# Substitutions in a minibinder against a Poribacteria oxidoreductase

The target is an NAD(P)-dependent oxidoreductase from Poribacteria bacterium.

Target sequence, possibly a single domain: MRILVTGAAGQVGSTVARGLRKRHQVRGHDRIPMPELDDTIVSDLNDFDAVLEATRGMDGVAHIGGLPGDDEWEPIHQSNIVGTYNVFEACRRNGVKRVAFASHVGVLSQYPRGITLTVDIVSTPVRFYTISKVFGESIAYSYAREHDMGCVCVRIGSFNLARDQPPNTLSI

Starting binder: DDKNFKLAYVELTQKDGKIYVTVTSPNEEMVKELVELIKDIFDDYSVEETKDGDTVTLEFTKN

Predicted starting complex, target first:
Amino acid sequence: MRILVTGAAGQVGSTVARGLRKRHQVRGHDRIPMPELDDTIVSDLNDFDAVLEATRGMDGVAHIGGLPGDDEWEPIHQSNIVGTYNVFEACRRNGVKRVAFASHVGVLSQYPRGITLTVDIVSTPVRFYTISKVFGESIAYSYAREHDMGCVCVRIGSFNLARDQPPNTLSI
Amino acid sequence: DDKNFKLAYVELTQKDGKIYVTVTSPNEEMVKELVELIKDIFDDYSVEETKDGDTVTLEFTKN
């Protein structure tokens, strides 16, 4: 398959891109160059025309791009909210059938351990970053229901290859 | 109703020089696809796989 990875210059995105290249053709997207990839688009996620170009001809998209942690409203709004909308809408327009969205376990940070994981559970986001991940999950759900698009939300807890840390009950 | 929407959890931790990755989803095909990708990421490691309900745990040991 041909797969676009957004955020492919970041820690999670570059790791995912390397793994996917074992079985698939990978295009990378990020704000900075990705010298390990030979098919790349360098732009901001808030540039819809660039995102539209990046998704053209892709069989799937792994949307990992955005700010990786909490920040002021405007950067989160432009990168994680506008940018995530742009990815899903560009995928719809280009007929991309499968989109994976990198979410975060922090969307449920206020719930006790062991709660059943469903789309019906009420999110408990506190920070702008976590709010943007609830938005992304909501957009993924909307496109899955309203368009013929397979959407997967992957809630990522810890994903840091450079750190040795114990397992957590809920990752924050 | 929601056949086009899937949800999964992935967590990576390190302990005593080993890498532990957990994948949790009620969707078996989603777990299989994620486990395949994670094994491809760590293809230079030995892997031990265990399953408990909806959770697969991968223990990676450097060769």

Every structure and effect described here is computed, and none comes from a binding measurement.

## 1. What does N4D + L34F do to the starting binder?

Binder Asp4 replaces Asn4, a loop residue that hydrogen-bonds to the backbone of target Ala144 and touches Met149. The binder's helical Leu34 only grazes target Val154.

Predicted affinity decreases, so the starting binder remains the parent sequence, the best design so far. Phe34 reaches target Val152 and Val154, but Asp4 loses the Ala144 hydrogen bond and sits near target Asp148. Charge repulsion may contribute.

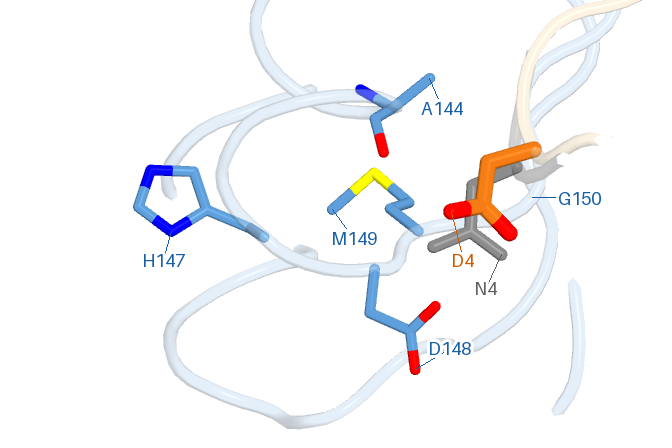
N4D near target Ala144, Asp148 and Met149, with the old side chain gray, the new one orange and target residues blue. Only one of the repeated predictions is pictured each time, with dashes for its possible hydrogen bonds; some don't hold up in repeat predictions, and the text doesn't count them.

## 2. How does K6T + T13E + E36Q compare?

Lys6, in the binder's first strand, pairs with the backbone of target Cys151 and Cys153 and touches Val152. Binder Thr13 has no lasting contact, while helical Glu36 forms a salt bridge with target Arg23.

This variant is predicted to bind more tightly and becomes the parent sequence. Thr6 keeps the same contacts, Glu13 brushes target Ala162, and Gln36 touches Arg23 without the salt bridge. Threonine generally favors strands, but the contacts do not explain the gain.

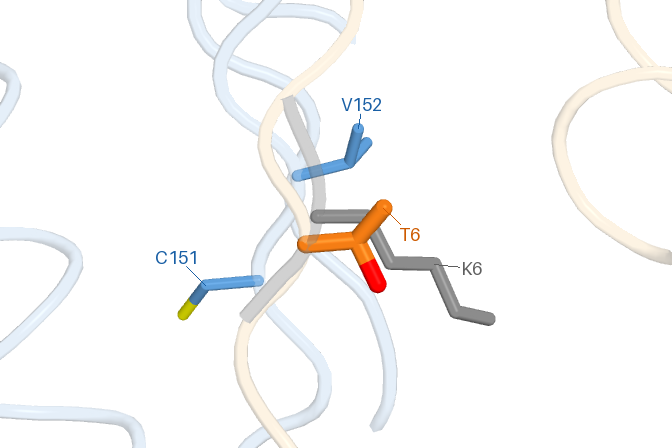
K6T beside target Cys151 and Val152.

## 3. What happens with E13W + E33W?

Binder Glu13 lies at the fringe by target Ala162, and helical Glu33 makes a salt bridge with target Arg98.

Predicted affinity is about the same, and the parent sequence stays. Trp13 meets target Gln165, Pro166 and Pro167, and Trp33 covers target Arg98, Ala100 and Val152. These gains may be offset by the lost salt bridge and by contacts the binder's helix gives up at target Gly19, Lys22 and Arg23.

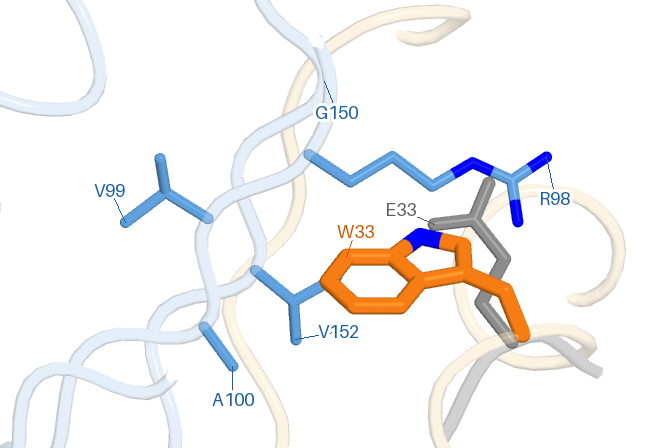
E33W near target Arg98, Ala100 and Val152, with the old binder overlaid on the new pose.

## 4. What follows from D2T + L12Q?

The binder's loop residue Asp2 rests against target Arg145, and Leu12, in its first strand, against target Phe159.

The variant performs like the parent sequence in silico and is set aside. Thr2 has no persistent partner, while Gln12 keeps Phe159 and hydrogen-bonds to the backbone of target Asn160 and Leu161. This target loop seems to accept a polar neighbor.

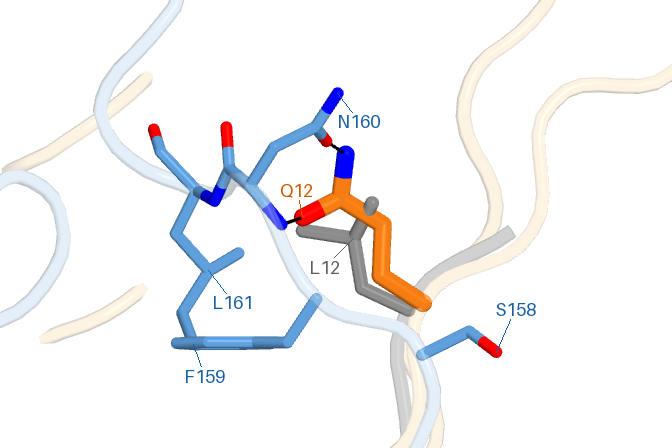
L12Q alongside target Phe159, Asn160 and Leu161.

## 5. How does the binder respond to A8D + L37N?

Binder Ala8 pairs through its backbone with target Cys153 and Arg155. Binder Leu37 lies against Gly19 and Leu20 of a target helix.

Predicted affinity decreases sharply, and neither substitution is kept. The pose shifts, with Asp8 now pairing with target Cys151 and Cys153. Asn37 still touches Leu20 and hydrogen-bonds to target His24. Aspartate is a poor strand former and asparagine a poor match for a nonpolar patch, so either could be responsible.

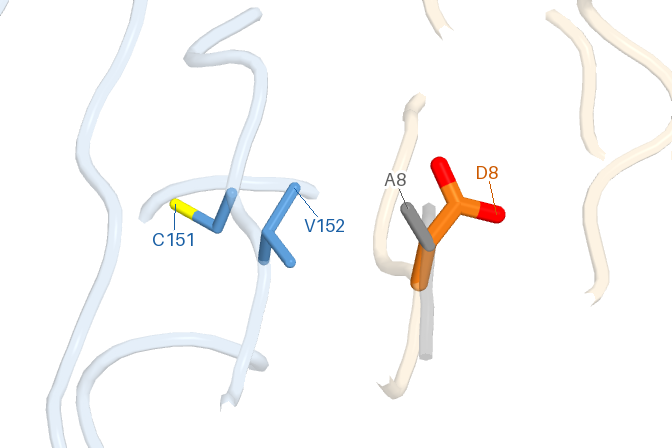
A8D near target Cys151 and Val152, with the old binder overlaid on the new pose.

## 6. What is the effect of T6Y + M30F?

Binder Thr6, in the paired strand, and Met30, in the helix, both touch target Val152.

Predicted affinity hardly moves, so the parent sequence stands. Tyr6 preserves the strand pairing and Phe30 extends to target Val154, although binder Asn4 loses its hydrogen bond to target Ala144. There appears to be room for rings here, with no net benefit.

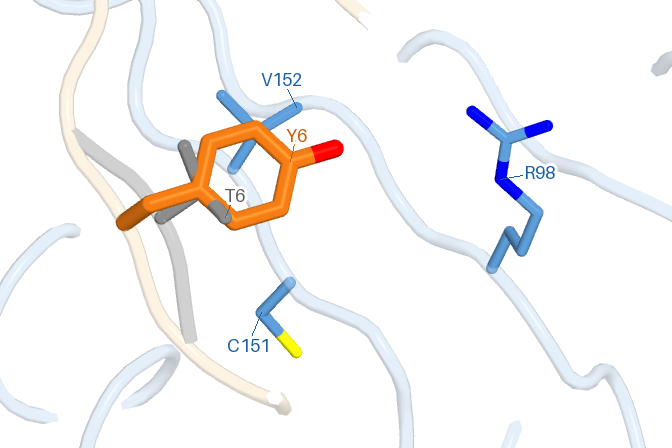
T6Y beside target Arg98, Cys151 and Val152.

## 7. How does Y9K + S25L fare?

Tyr9, in the binder's first strand, contacts target Val105, Leu108, Arg155 and Leu170, and hydrogen-bonds to Arg155. The binder's loop residue Ser25 skims target Ile172.

The variant underperforms in silico and is dropped. Lys9 retains only Val105, and Leu25 finds no regular partner. A positive charge probably suits this largely nonpolar site beside an arginine poorly, though the effect of Leu25 cannot be separated.

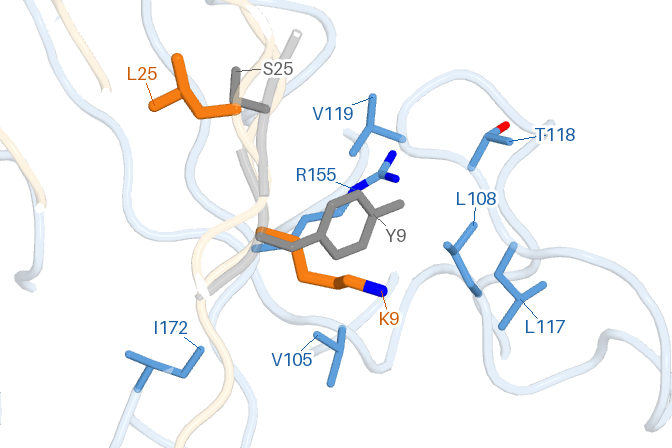
Y9K + S25L with target Val105, Leu108, Arg155 and Ile172.

## 8. What does D40E + I41L change?

In the binder's helix, Asp40 forms a salt bridge with target Arg23 and touches Lys22, hydrogen-bonding to it through the backbone. Binder Ile41 contacts target Thr15.

This pair is predicted to bind much more weakly and is discarded. Glu40 keeps the salt bridge and hydrogen bond, and Leu41 still meets Thr15. However, binder Gln36 loses target Arg23 and binder Leu37 loses target Gly19. The helices may need a precise fit, but such modest changes do not fully explain the drop.

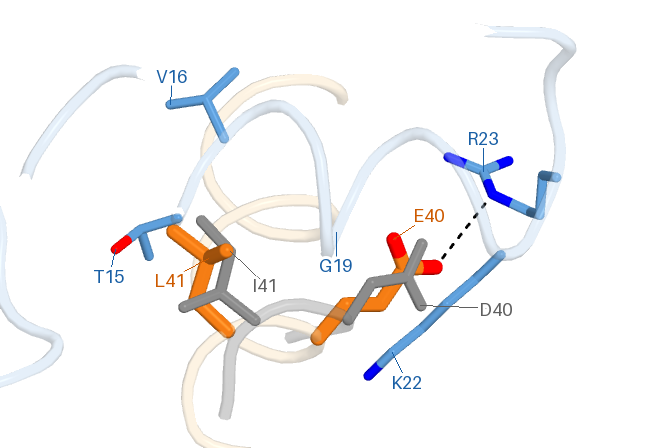
D40E + I41L facing target Thr15, Gly19, Lys22 and Arg23.

## 9. Where does Y9L + E33K lead?

Binder Tyr9 occupies the site around target Val105, Leu108 and Arg155, while binder Glu33 pairs with target Arg98.

There is no clear change in predicted affinity, and the parent sequence is retained. Leu9 touches target Val105, Leu117 and Arg155 without the hydrogen bond, and Lys33 puts a like charge near Arg98. Set beside step 7, this suggests that nonpolar contact matters more at binder position 9 than hydrogen bonding.

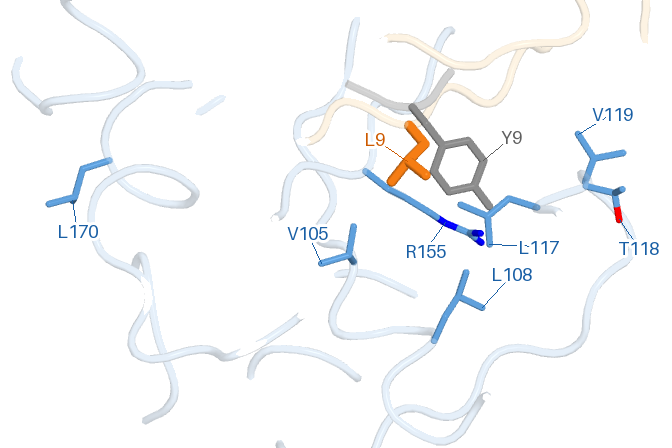
Y9L among target Val105, Leu117 and Arg155.

## 10. What comes of F5A + E11S + M30F?

In the binder's first strand, Phe5 nestles among target Ala140, Tyr141, Ala144 and Cys153, and Glu11 touches target Pro167. Binder Met30 contacts target Val152.

Predicted affinity decreases, and the substitutions go no further. Ala5 reaches only Tyr141, Ser11 grazes target Phe159, and Phe30 adds target Val154. Since M30F was tolerated in step 6, the vacated Phe5 site is the likeliest cause, though Ser11 may contribute.

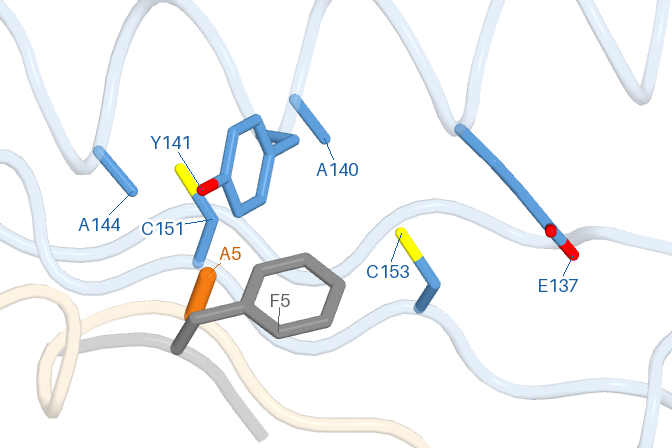
F5A facing target Ala140, Tyr141, Ala144 and Cys153.

## 11. How does L12F + S25D + I41V perform?

Binder Leu12 touches target Phe159, Ser25 lightly meets target Ile172, and Ile41 lies against target Thr15.

The variant is predicted to bind more weakly, leaving the parent sequence in place. Phe12 trades Phe159 for target Ile156, Asp25 has no stable contact, and Val41 adds target Val16 and Leu20. Binder Asn4, Leu7 and Met30 each lose an interaction, hinting at a poorer overall fit that cannot be assigned to one substitution.

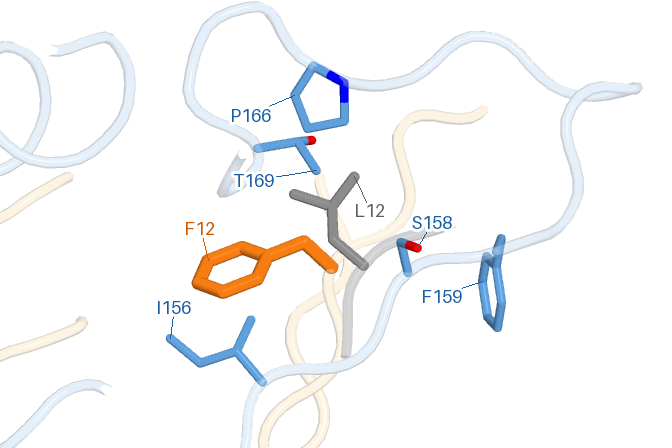
L12F near target Ile156 and Phe159.

## 12. What results from E11V + P26K?

The binder's strand residue Glu11 touches target Pro167, and its loop residue Pro26 touches target Ile172.

Predicted affinity increases, making this the new parent sequence. Val11 settles against target Phe159, while Lys26 keeps Ile172 and forms a salt bridge with target Asp120. Binder Leu12 also gains backbone pairing with target Gly157. A strand-favoring, nonpolar valine and a complementary charge could each help.

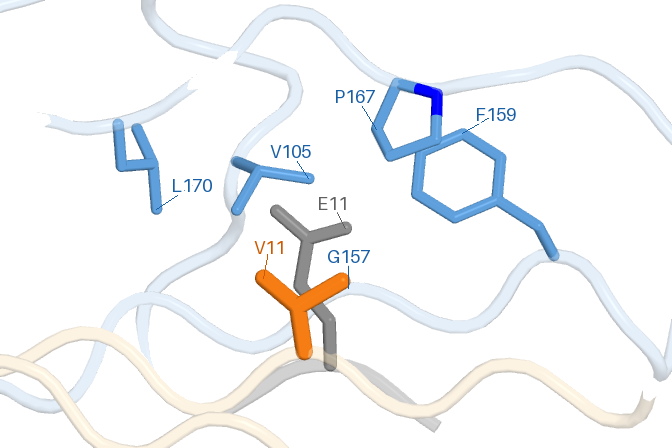
E11V near target Gly157, Phe159 and Pro167.

## 13. What difference does L7H + T24L make?

Binder Leu7 sits against target Val119, Cys153 and Arg155. Thr24, in the binder's second strand, touches target Ile172.

This combination underperforms in silico and is not carried forward. His7 keeps Val119 and hydrogen-bonds to target Glu137 and Arg155, but loses Cys153. Leu24 moves to target Leu117. The new polar bonds may not repay the cost of burying histidine, although Leu24 could also be responsible.

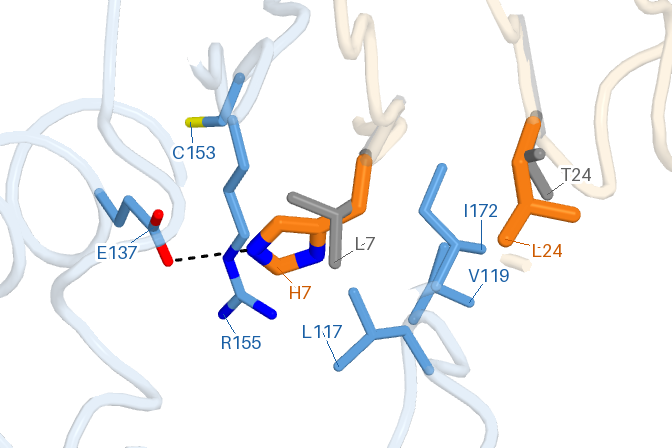
L7H + T24L with target Leu117, Glu137, Arg155 and Ile172.

## 14. How does K26L + E33K turn out?

Binder Lys26 bridges to target Asp120 and touches Ile172, while binder Glu33 bridges to target Arg98.

The design is predicted to bind about as tightly as the parent sequence, which is kept. Leu26 retains only Ile172, and Lys33 again faces Arg98 with a like charge. Neither salt bridge seems essential, perhaps because water competes for such charges. This also weakens the case for the Asp120 bridge as the source of the gain in step 12.

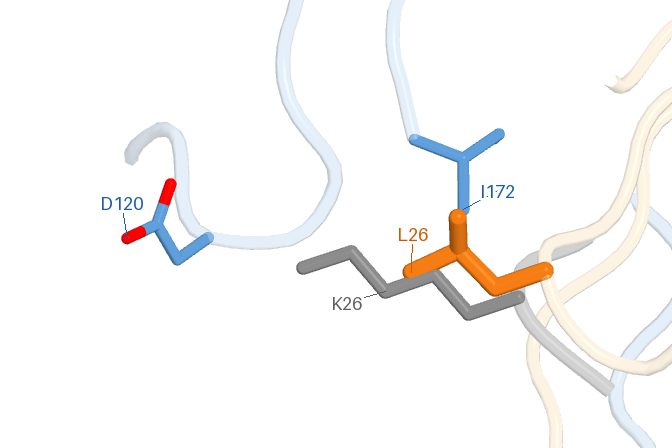
K26L beside target Asp120 and Ile172.

## 15. What happens with D1S + D54N?

The binder's N-terminal Asp1 only brushes target Arg145, and its loop residue Asp54 touches target Ile172.

The variant outperforms the parent sequence in silico and replaces it. Ser1 has no lasting contact, and Asn54 just grazes Ile172. Binder Tyr9 gains a hydrogen bond to the backbone of target Val119, while binder Leu7 loses touch with that residue. Shedding negative charge may help, but the contacts offer no clear explanation.

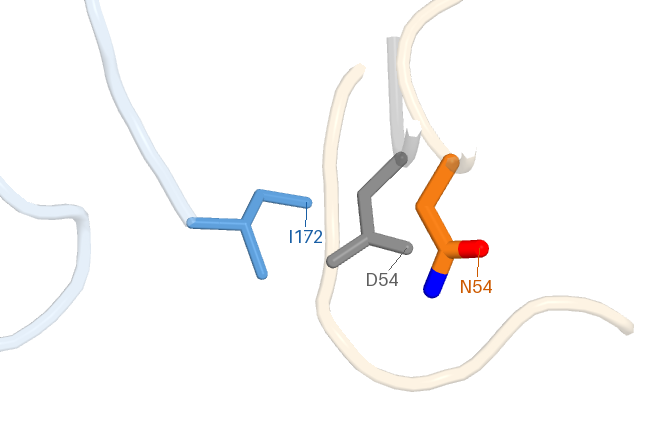
D54N next to target Ile172.

## 16. What does F5D + T6Y + Y9F do?

Binder Phe5 fills the site by target Tyr141 and Ala144, and Thr6 pairs with target Cys151 and Cys153. Binder Tyr9 contacts target Leu108 and Leu170 and hydrogen-bonds to Val119 and Arg155.

Predicted affinity decreases steeply, so the parent sequence is kept. In a different pose, Asp5 makes no steady contact, Tyr6 loses its Cys153 pairing, and Phe9 touches target Val119, Cys153 and Arg155 without hydrogen bonds. Tyr6 and a nonpolar position 9 were tolerated earlier, which points to the charge replacing Phe5 as the probable cause.

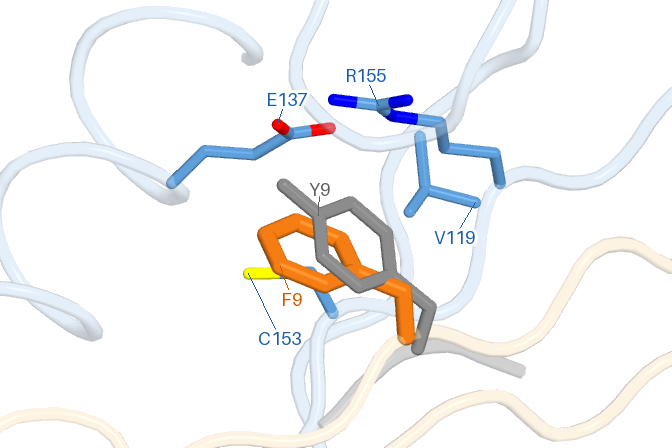
Y9F near target Val119, Cys153 and Arg155, with the old binder overlaid on the new pose.

## What does this target want from a binder?

The best design comes from step 15 and carries D1S + K6T + E11V + T13E + P26K + E36Q + D54N. It is predicted to bind much more tightly than the starting binder, with a confidently modelled interface.

Final binder: SDKNFTLAYVVLEQKDGKIYVTVTSKNEEMVKELVQLIKDIFDDYSVEETKDGNTVTLEFTKN

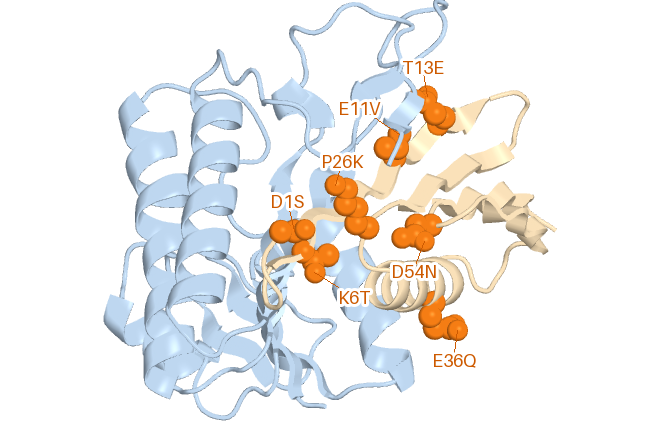
The final complex, with the target pale blue, the binder pale orange and side chains that differ from the start as orange spheres.

The predictions favor a binder strand, from Asn4 to Leu12, whose backbone pairs with target Cys151 through Gly157. Along it, they favor neutral Asn4 near target Asp148, a large nonpolar Phe5 against target Tyr141 and Ala144, nonpolar Leu7, and tyrosine or leucine at position 9. Strand-favoring Thr6 and Val11 both arrive in improved designs, though neither is tested alone.

On the binder's helix, the predictions favor keeping Leu37, Asp40 and Ile41 against the target helix from Thr15 to Arg23. Binder positions 26, 30 and 33 appear more forgiving, and added bulk or salt bridges there bring no clear benefit on their own evidence.

With the caveat that every substitution comes in combination, the predictions argue against aspartate at binder positions 4, 5 and 8, shrinking Phe5, lysine at position 9, polar replacements for Leu7 or Leu37, and reshaping Asp40 and Ile41.